User: What is the target, and where does the binder sit on it? These are the sequences.

Target: MQILKNVPNINFEELARCADDFNGAQCKAVVTEAGMIALRENKVQIAHEHFVAAILEIQADKKINSFLYA

Starting binder: PPPSSSSRVLRELAEFARKFQAKAPYLLELVKKLSEKEQEEWVRRIRKFLRENPDASFDEILDELVKVAKELIAAQPQ

This is the structural model for those sequences.
């Protein structure tokens, strides 16, 4: 069974941008965060909206750290 | 120019999603036992693990997801 076919709203263009904008550890963090979001929503599959939410969380965390230091 | 997005990174993400999906029913059973505050702590501990272990494999990350959830369940008052 192909997992990518089972996540119907995944925008692979956005995932590719994740690889360009984030290092490997950050990409792992995005996918892990998406999984945690899905589980807290009582879902067993990671949907596109979970990936989007995860990317926004990681980006916001980077901005918060920079803001708090300044 | 920065490294372009590659099929290798997408394959790694797909591999994680596949491995996650295999464990997801069990993880969900654990997460459902956690309160909202415990789920927030679960997320915080996992984020800390990822920062401290940037080279962790997907298998190690999935094992940590299970481990921390179990620790929080075990710490619940009787």
């Amino acid at each position: 069974m192909q997992i990518l076919k089972n996540v119907p709203n995944i925008n692979f263009e956005e995932l590719a941008r994740c690889a360009d904008d984030f290092n490997g550890a950050q990409c792992k963090a995005v996918v892990t965060e998406a999984g945690m979001i899905a589980l807290r929503e009582n879902k067993v599959q990671i949907a596109h909206e979970h990936f989007v939410a995860a990317i926004l969380e990681i980006q916001a965390d980077k901005k918060i750290n920079s803001f708090l230091y300044a | 120019p920065p490294p372009s997005s590659s099929s290798r990174v997408l394959r790694e993400l797909a591999e994680f999603a596949r491995k996650f999906q295999a464990k997801a029913p069990y993880l969900l059973e654990l997460v459902k036992k956690l309160s909202e505050k415990e789920q927030e702590e679960w997320v915080r501990r996992i984020r800390k693990f990822l920062r401290e272990n940037p080279d962790a494999s997907f298998d190690e990350i999935l094992d940590e997801l299970v481990k921390v959830a179990k620790e929080l369940i075990a710490a619940q008052p009787q």

Reply: The target is 26S protease regulatory subunit 6A from Trichinella pseudospiralis, possibly just one domain of it. The site is mostly helical, with a hydrophobic patch around target V31, M36 and L39, bordered by the charged K28, E33 and R40. The 78-residue minibinder meets it with three helices. All structures and changes in binding described here are computed predictions, not laboratory measurements.

User: The first step is E36K. What does it do?

Reply: Binder E36, in helix 2, only grazes target R40. With lysine there, predicted affinity is about the same, so the starting design remains the baseline, the best design so far on which each step builds. K36 also only grazes R40, which probably explains why reversing the charge matters so little.

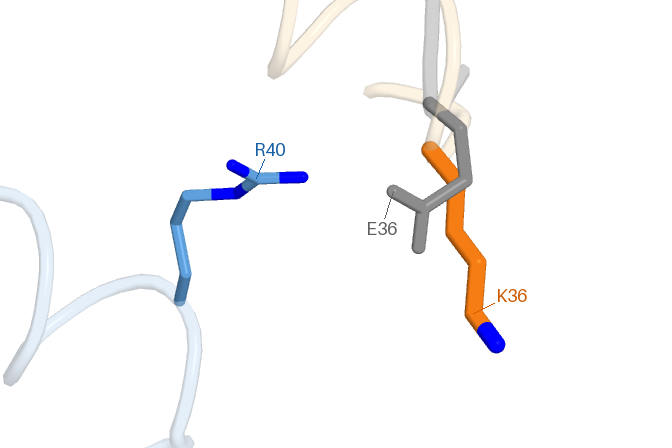
E36K beside target R40, with the old side chain gray, the new one orange and target residues blue. In every panel, a dashed line is a polar contact in that particular model; the description keeps to bonds found in a majority of the models.

User: What about F20L?

Reply: Binder F20, in helix 1, rests against target G35, L39 and I46. The variant is predicted to bind about as well, and the replacement is not kept. L20 trades target L39 for V31, while binder Q21 gains contact with target Q45 and a hydrogen bond to the I46 backbone. A smaller hydrophobic side chain seems adequate here.

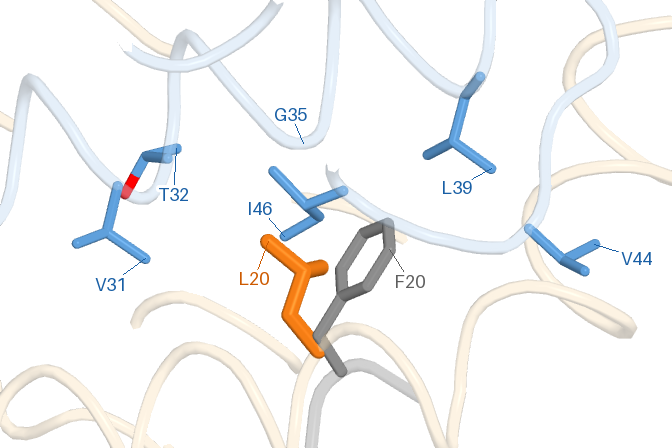
F20L among target V31, G35, L39 and I46.

User: How does L13V+L28K fare?

Reply: Both sit in helix 1, where L13 touches target L15 and V31, and L28 touches target L39, N42 and V44. Predicted affinity hardly moves, and the baseline stays. V13 retains only L15, and K28 retains N42 and V44. The hydrocarbon stem of lysine may stand in for part of the leucine.

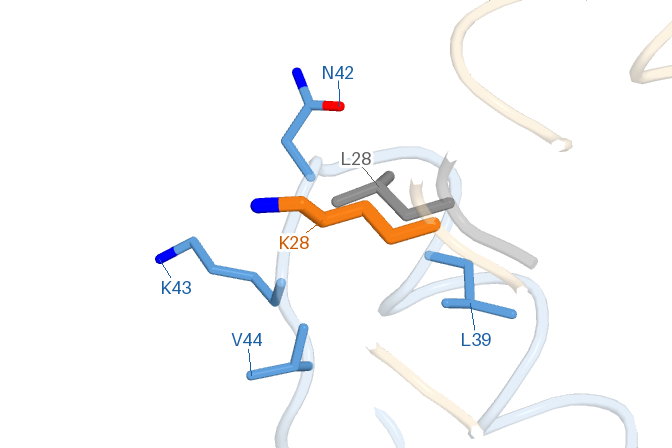
L28K with target L39, N42, K43 and V44.

User: And L27I?

Reply: Binder L27, in helix 1, leans on target L39. Predicted binding is essentially unchanged, so leucine stays. I27 reaches the same residue, suggesting that either isomer can cover it, although a few contacts elsewhere drop away, including those with target I3 and L4.

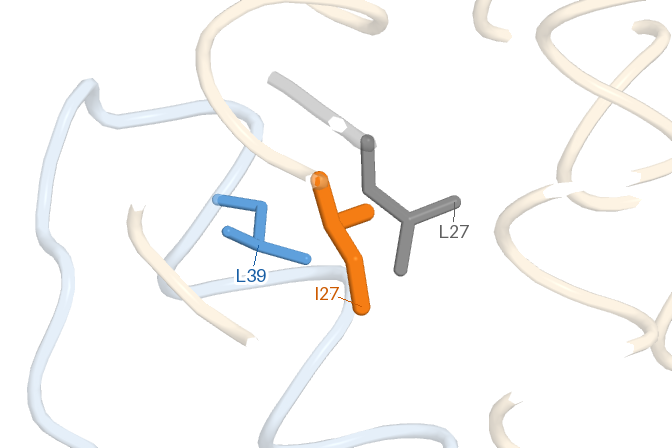
L27I next to target L39.

User: What happens with F16D+Q21A?

Reply: In helix 1, F16 lies against target V31 and T32, while Q21 only brushes target I3, N6, V44 and Q45. This design is predicted to bind better and becomes the baseline.

D16 keeps V31, and A21 has no lasting contact. Binder R8 gains a hydrogen bond to the backbone of target F22, and binder V9 picks up target A16 and D20. Meanwhile, binder L13, A14 and A56 lose their links to target V31, L4 and K28, respectively. Removing the bulky ring may let helix 1 settle differently, but neither replacement is tested alone, so the credit belongs to the pair.

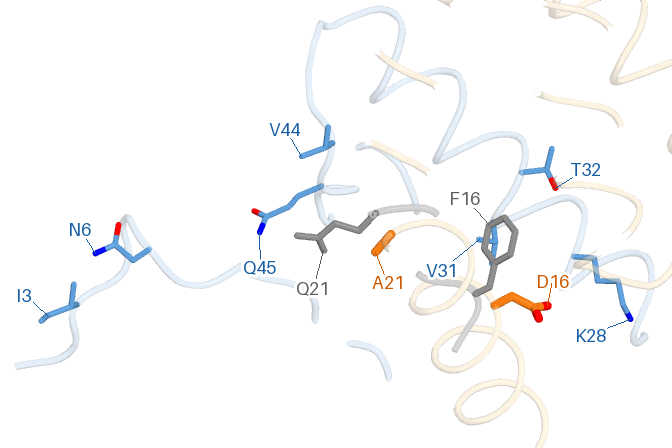
F16D+Q21A with target I3, N6, V31, T32, V44 and Q45.

User: What does A17V+P54D do on that baseline?

Reply: A17 in helix 1 is just within reach of target F12, V31 and F51, and the binder loop residue P54 skims target A25. Predicted affinity is lower, and the pair is dropped. V17 now presses on V31 and F51, and D54 remains peripheral. Binder S5 gains a hydrogen bond to target D20, but binder V9 loses target A19 and D20, and binder L10 loses target E13. The larger valine might nudge the helix out of place, though D54 could also contribute.

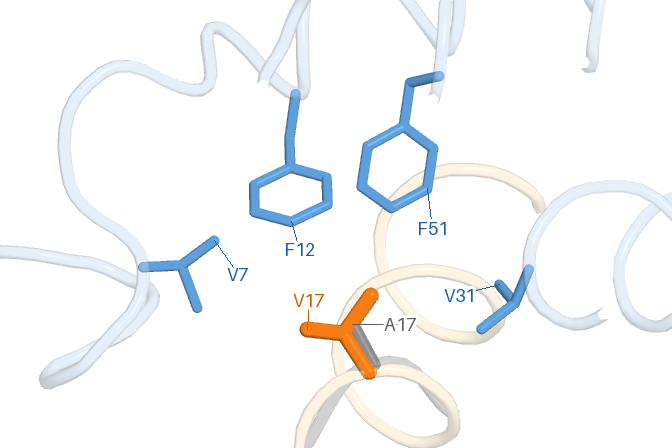
A17V facing target V7, F12, V31 and F51.

User: How about E12T+L13I?

Reply: In the baseline's helix 1, E12 touches target C27, and L13 now sits against target F12, C27 and V30. The variant is predicted to bind worse, so neither replacement carries forward. T12 keeps C27, I13 touches C27, V31 and F51, and binder V9 loses target A16, A19 and D20. Both new side chains branch close to the backbone, which may suit this stretch of helix poorly, but their effects cannot be separated.

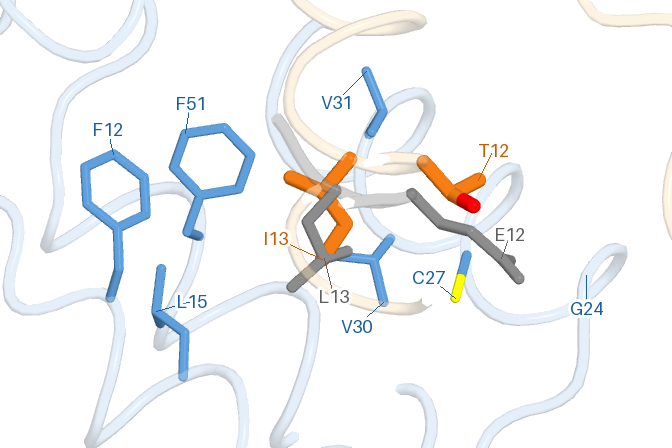
E12T+L13I with target F12, C27, V30, V31 and F51.

User: What comes of L10V+E40D?

Reply: L10 in helix 1 contacts target F12 and E13, while E40 in helix 2 hardly reaches target R40. There is no real change in predicted affinity, and the baseline holds. V10 keeps both neighbors and D40 forms a salt bridge with R40, while binder V9 loses target A19 and D20. An exposed salt bridge may add little because water competes for both charges.

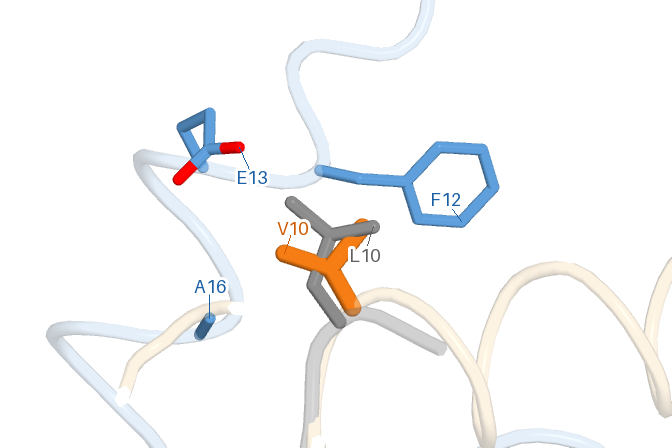
L10V near target F12, E13 and A16.

User: And P2Y+L28S?

Reply: Binder P2 lies in a loop with no persistent target contact, whereas binder L28 covers target L39, N42 and V44. The design is predicted to bind much as before and is not adopted. Y2 finds no steady partner, and S28 only brushes L39 and V44. The leucine's packing therefore looks dispensable, consistent with the earlier lysine.

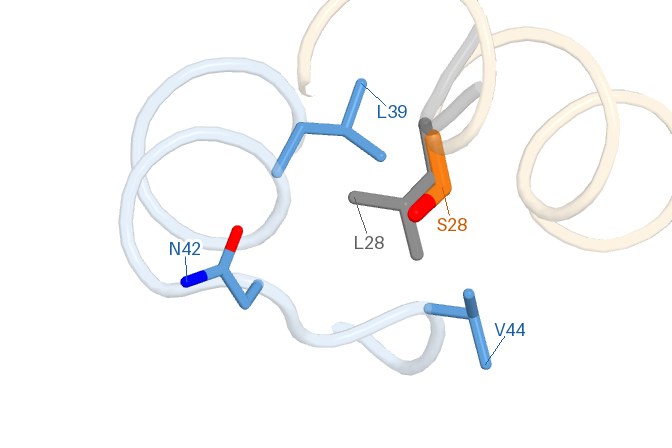
L28S beside target L39, N42 and V44.

User: What does L10A do?

Reply: Binder L10 still lies against target F12 and E13. With alanine, predicted affinity is higher, and L10A joins F16D+Q21A in the baseline. A10 keeps both contacts, and binder A17 now settles against F12, although binder V9 loses target A19 and D20. A lone methyl group probably lets helix 1 fit more closely against F12. Valine, being bulkier and less suited to a helix, may not offer that advantage.

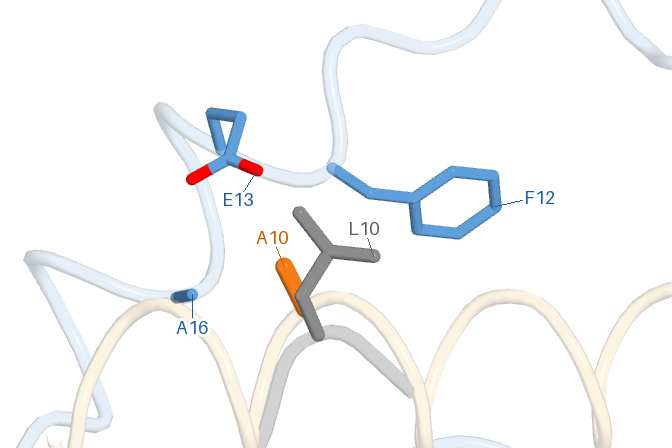
L10A near target F12, E13 and A16.

User: What about A10W+I61Y?

Reply: Binder A10 touches target F12 and E13, and I61 in helix 3 touches target K28 and T32. This variant is predicted to bind far worse and is discarded. W10 retains only F12, and Y61 only K28. Binder A17 loses F12, while binder P54 and A56 gain backbone hydrogen bonds to K28. The large rings may wedge the surfaces apart. That fits the preference for alanine at position 10, but the tyrosine could share the blame.

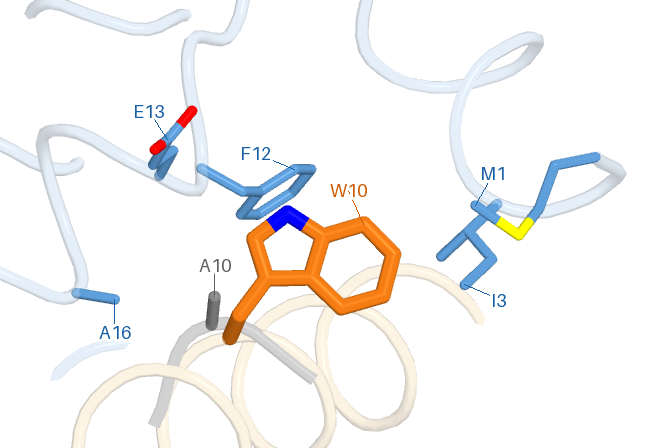
A10W with target M1, I3, F12, E13 and A16.

User: How does R47Q turn out?

Reply: Binder R47, in helix 2, lies against target E33 and forms salt bridges with E33 and E57. Predicted affinity stays level, so arginine remains. Q47 still touches E33 and donates a hydrogen bond to it, suggesting that a neutral polar partner can serve about as well as a charged one.

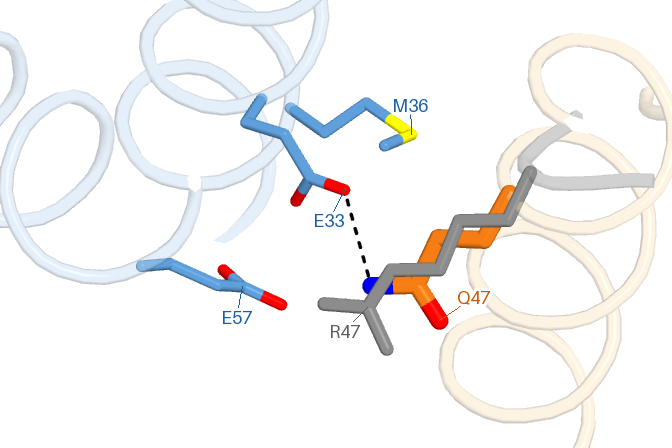
R47Q with target E33, M36 and E57.

User: And E12I?

Reply: Binder E12 rests on target C27. The variant is predicted to bind about equally well, leaving the baseline as it is. I12 keeps that contact, and binder V9 regains target D20. Position 12 seems to need no charge and to accept branching, which points tentatively toward L13I as the trouble in E12T+L13I.

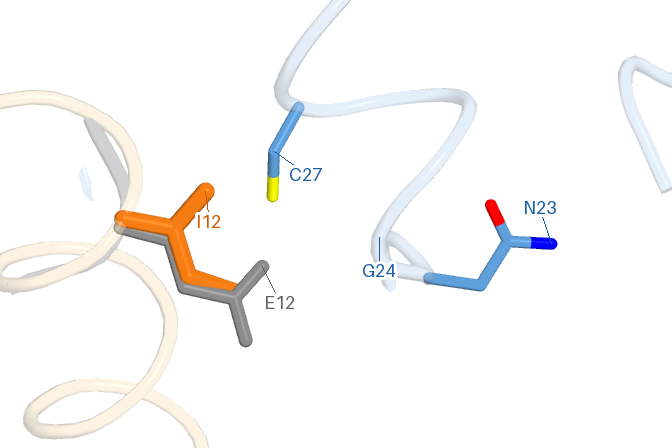
E12I beside target N23, G24 and C27.

User: What happens with L13F?

Reply: Binder L13 nestles among target F12, C27 and V30. Predicted affinity is much the same with phenylalanine, and leucine is retained. F13 keeps those neighbors and adds target L15, A19, F51 and I55, while binder V9 regains target A19 and D20. There appears to be room for a ring, but the contacts do not explain why the extra packing brings no gain.

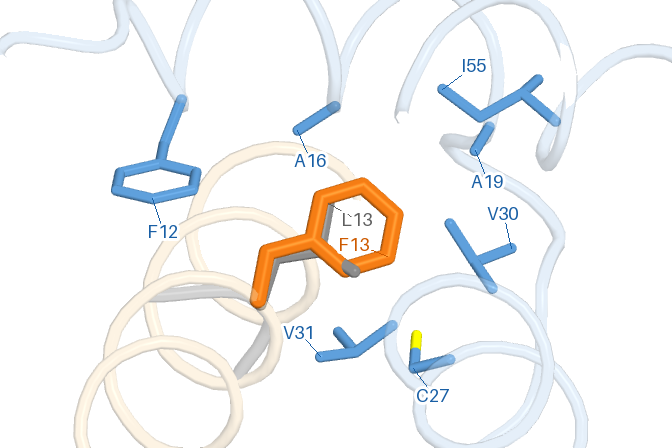
L13F among target F12, A19, C27, V30 and I55.

User: How about K32E+Q39S?

Reply: K32 in helix 1 skims target N42, and Q39 in helix 2 lies against target R40 and hydrogen-bonds to it. Predicted binding holds steady, and the pair is not kept. E32 remains marginal, while S39 preserves both interactions with R40, so a shorter polar side chain apparently suffices.

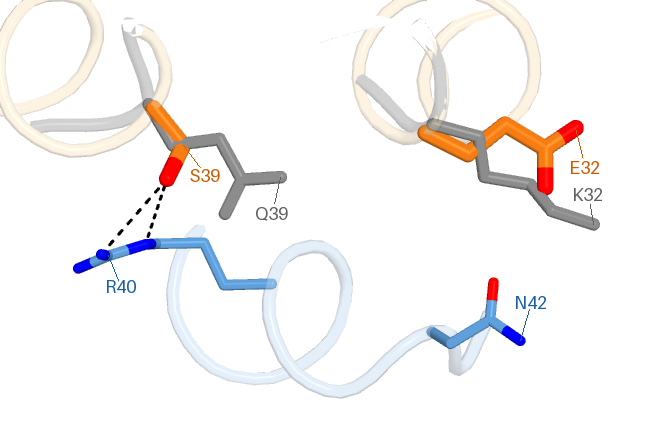
K32E+Q39S with target R40 and N42.

User: What does E12D+A56R do?

Reply: Binder E12 contacts target C27, and the binder loop residue A56 only grazes target K28. The design is predicted to bind neither better nor worse, so the baseline stands. D12 keeps C27 and R56 stays at the fringe of K28, while binder W42 loses target L39. Both replaced positions seem tolerant, perhaps because their charges can point toward water.

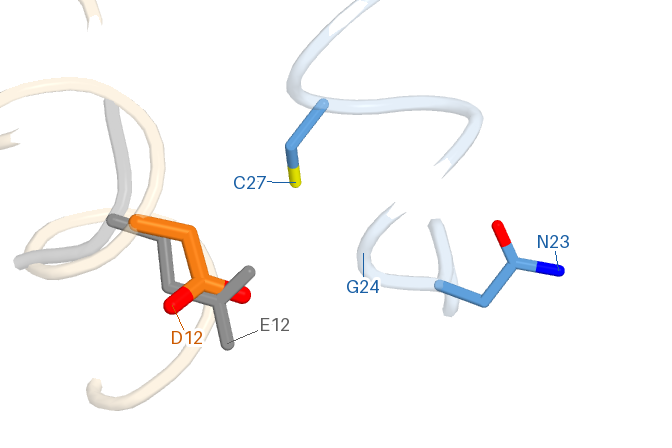
E12D beside target N23, G24 and C27.

User: And E40A?

Reply: Binder E40 makes only glancing contact with target R40. Removing its charge leaves predicted affinity about where it is, and glutamate stays. A40 is just as loosely engaged. Together with the earlier aspartate, this suggests that position 40 contributes little.

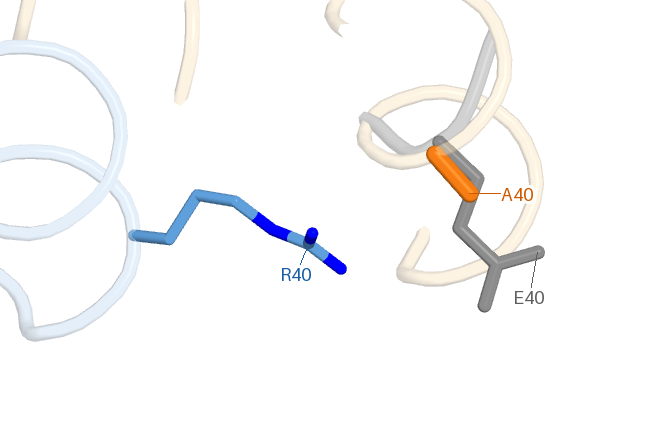
E40A next to target R40.

User: What comes of V9H+A14I?

Reply: In helix 1, V9 touches target A16 and C27, and A14 touches target F12. Predicted affinity is lower, and the baseline is kept. H9 retains its neighbors, adds target D20 and hydrogen-bonds to the backbone of target F22. I14 still meets F12, but binder E12 loses C27. Extra bulk may disturb the close fit of this helix despite the new hydrogen bond, though either replacement could be responsible.

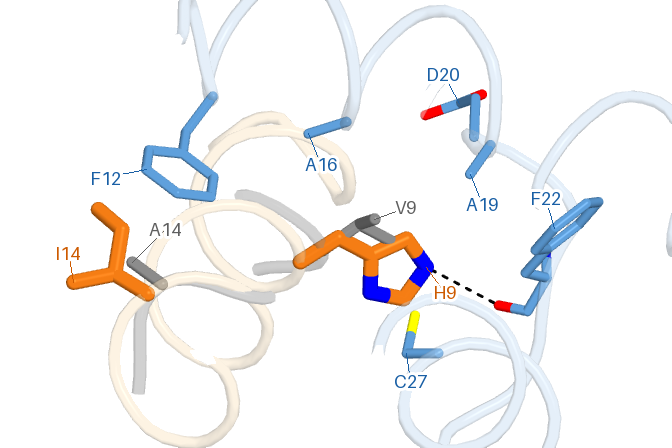
V9H+A14I with target F12, A16, D20, F22 and C27.

User: Which design comes out best overall?

Reply: It is the one carrying L10A+F16D+Q21A, which is predicted to bind far better than the starting design and has a confidently modelled interface.

Final binder: PPPSSSSRVARELAEDARKFAAKAPYLLELVKKLSEKEQEEWVRRIRKFLRENPDASFDEILDELVKVAKELIAAQPQ

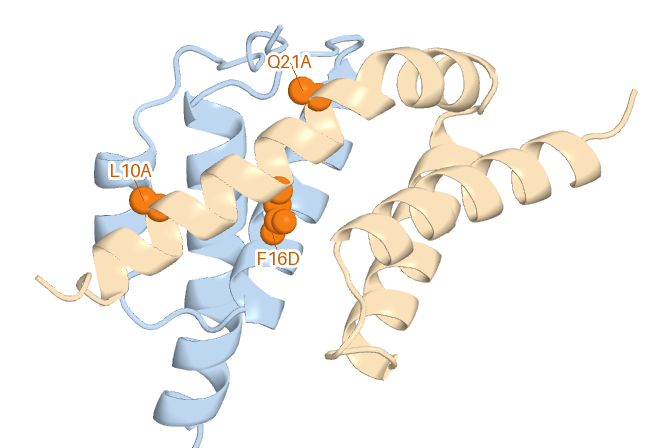
The final complex, with the target pale blue, the binder pale orange and the side chains of L10A+F16D+Q21A as orange spheres.

User: So what does this target want from a binder?

Reply: The predictions favor a helix 1 that fits closely against target F12, with alanines at binder positions 10, 14 and 17, and leucine or phenylalanine at 13. Alanine at 10 has the clearest support, while D16 and A21 are favored as a pair. Nearby, binder V9 covers target A16 and C27, and binder R8 hydrogen-bonds to the target backbone.

Hydrophobic side chains carry most of the remaining modelled interface. Binder F20, L27, V31 and W42 gather around target L39, binder W42, V43, I46 and L65 around target M36, and binder L50, F58 and I61 along the target stretch from K28 to T32. Most of these are never varied, so their importance is inferred from contacts. At the rim, polar side chains at binder 39 and 47 suit target R40 and E33, with no evident need for a salt bridge.

The predictions argue against crowding the small residues of helix 1 and, more tentatively, against isoleucine at 13 or tyrosine at 61, although all of these warnings come from paired replacements. They favor a close fit over simply adding contacts or changing charges at the edge.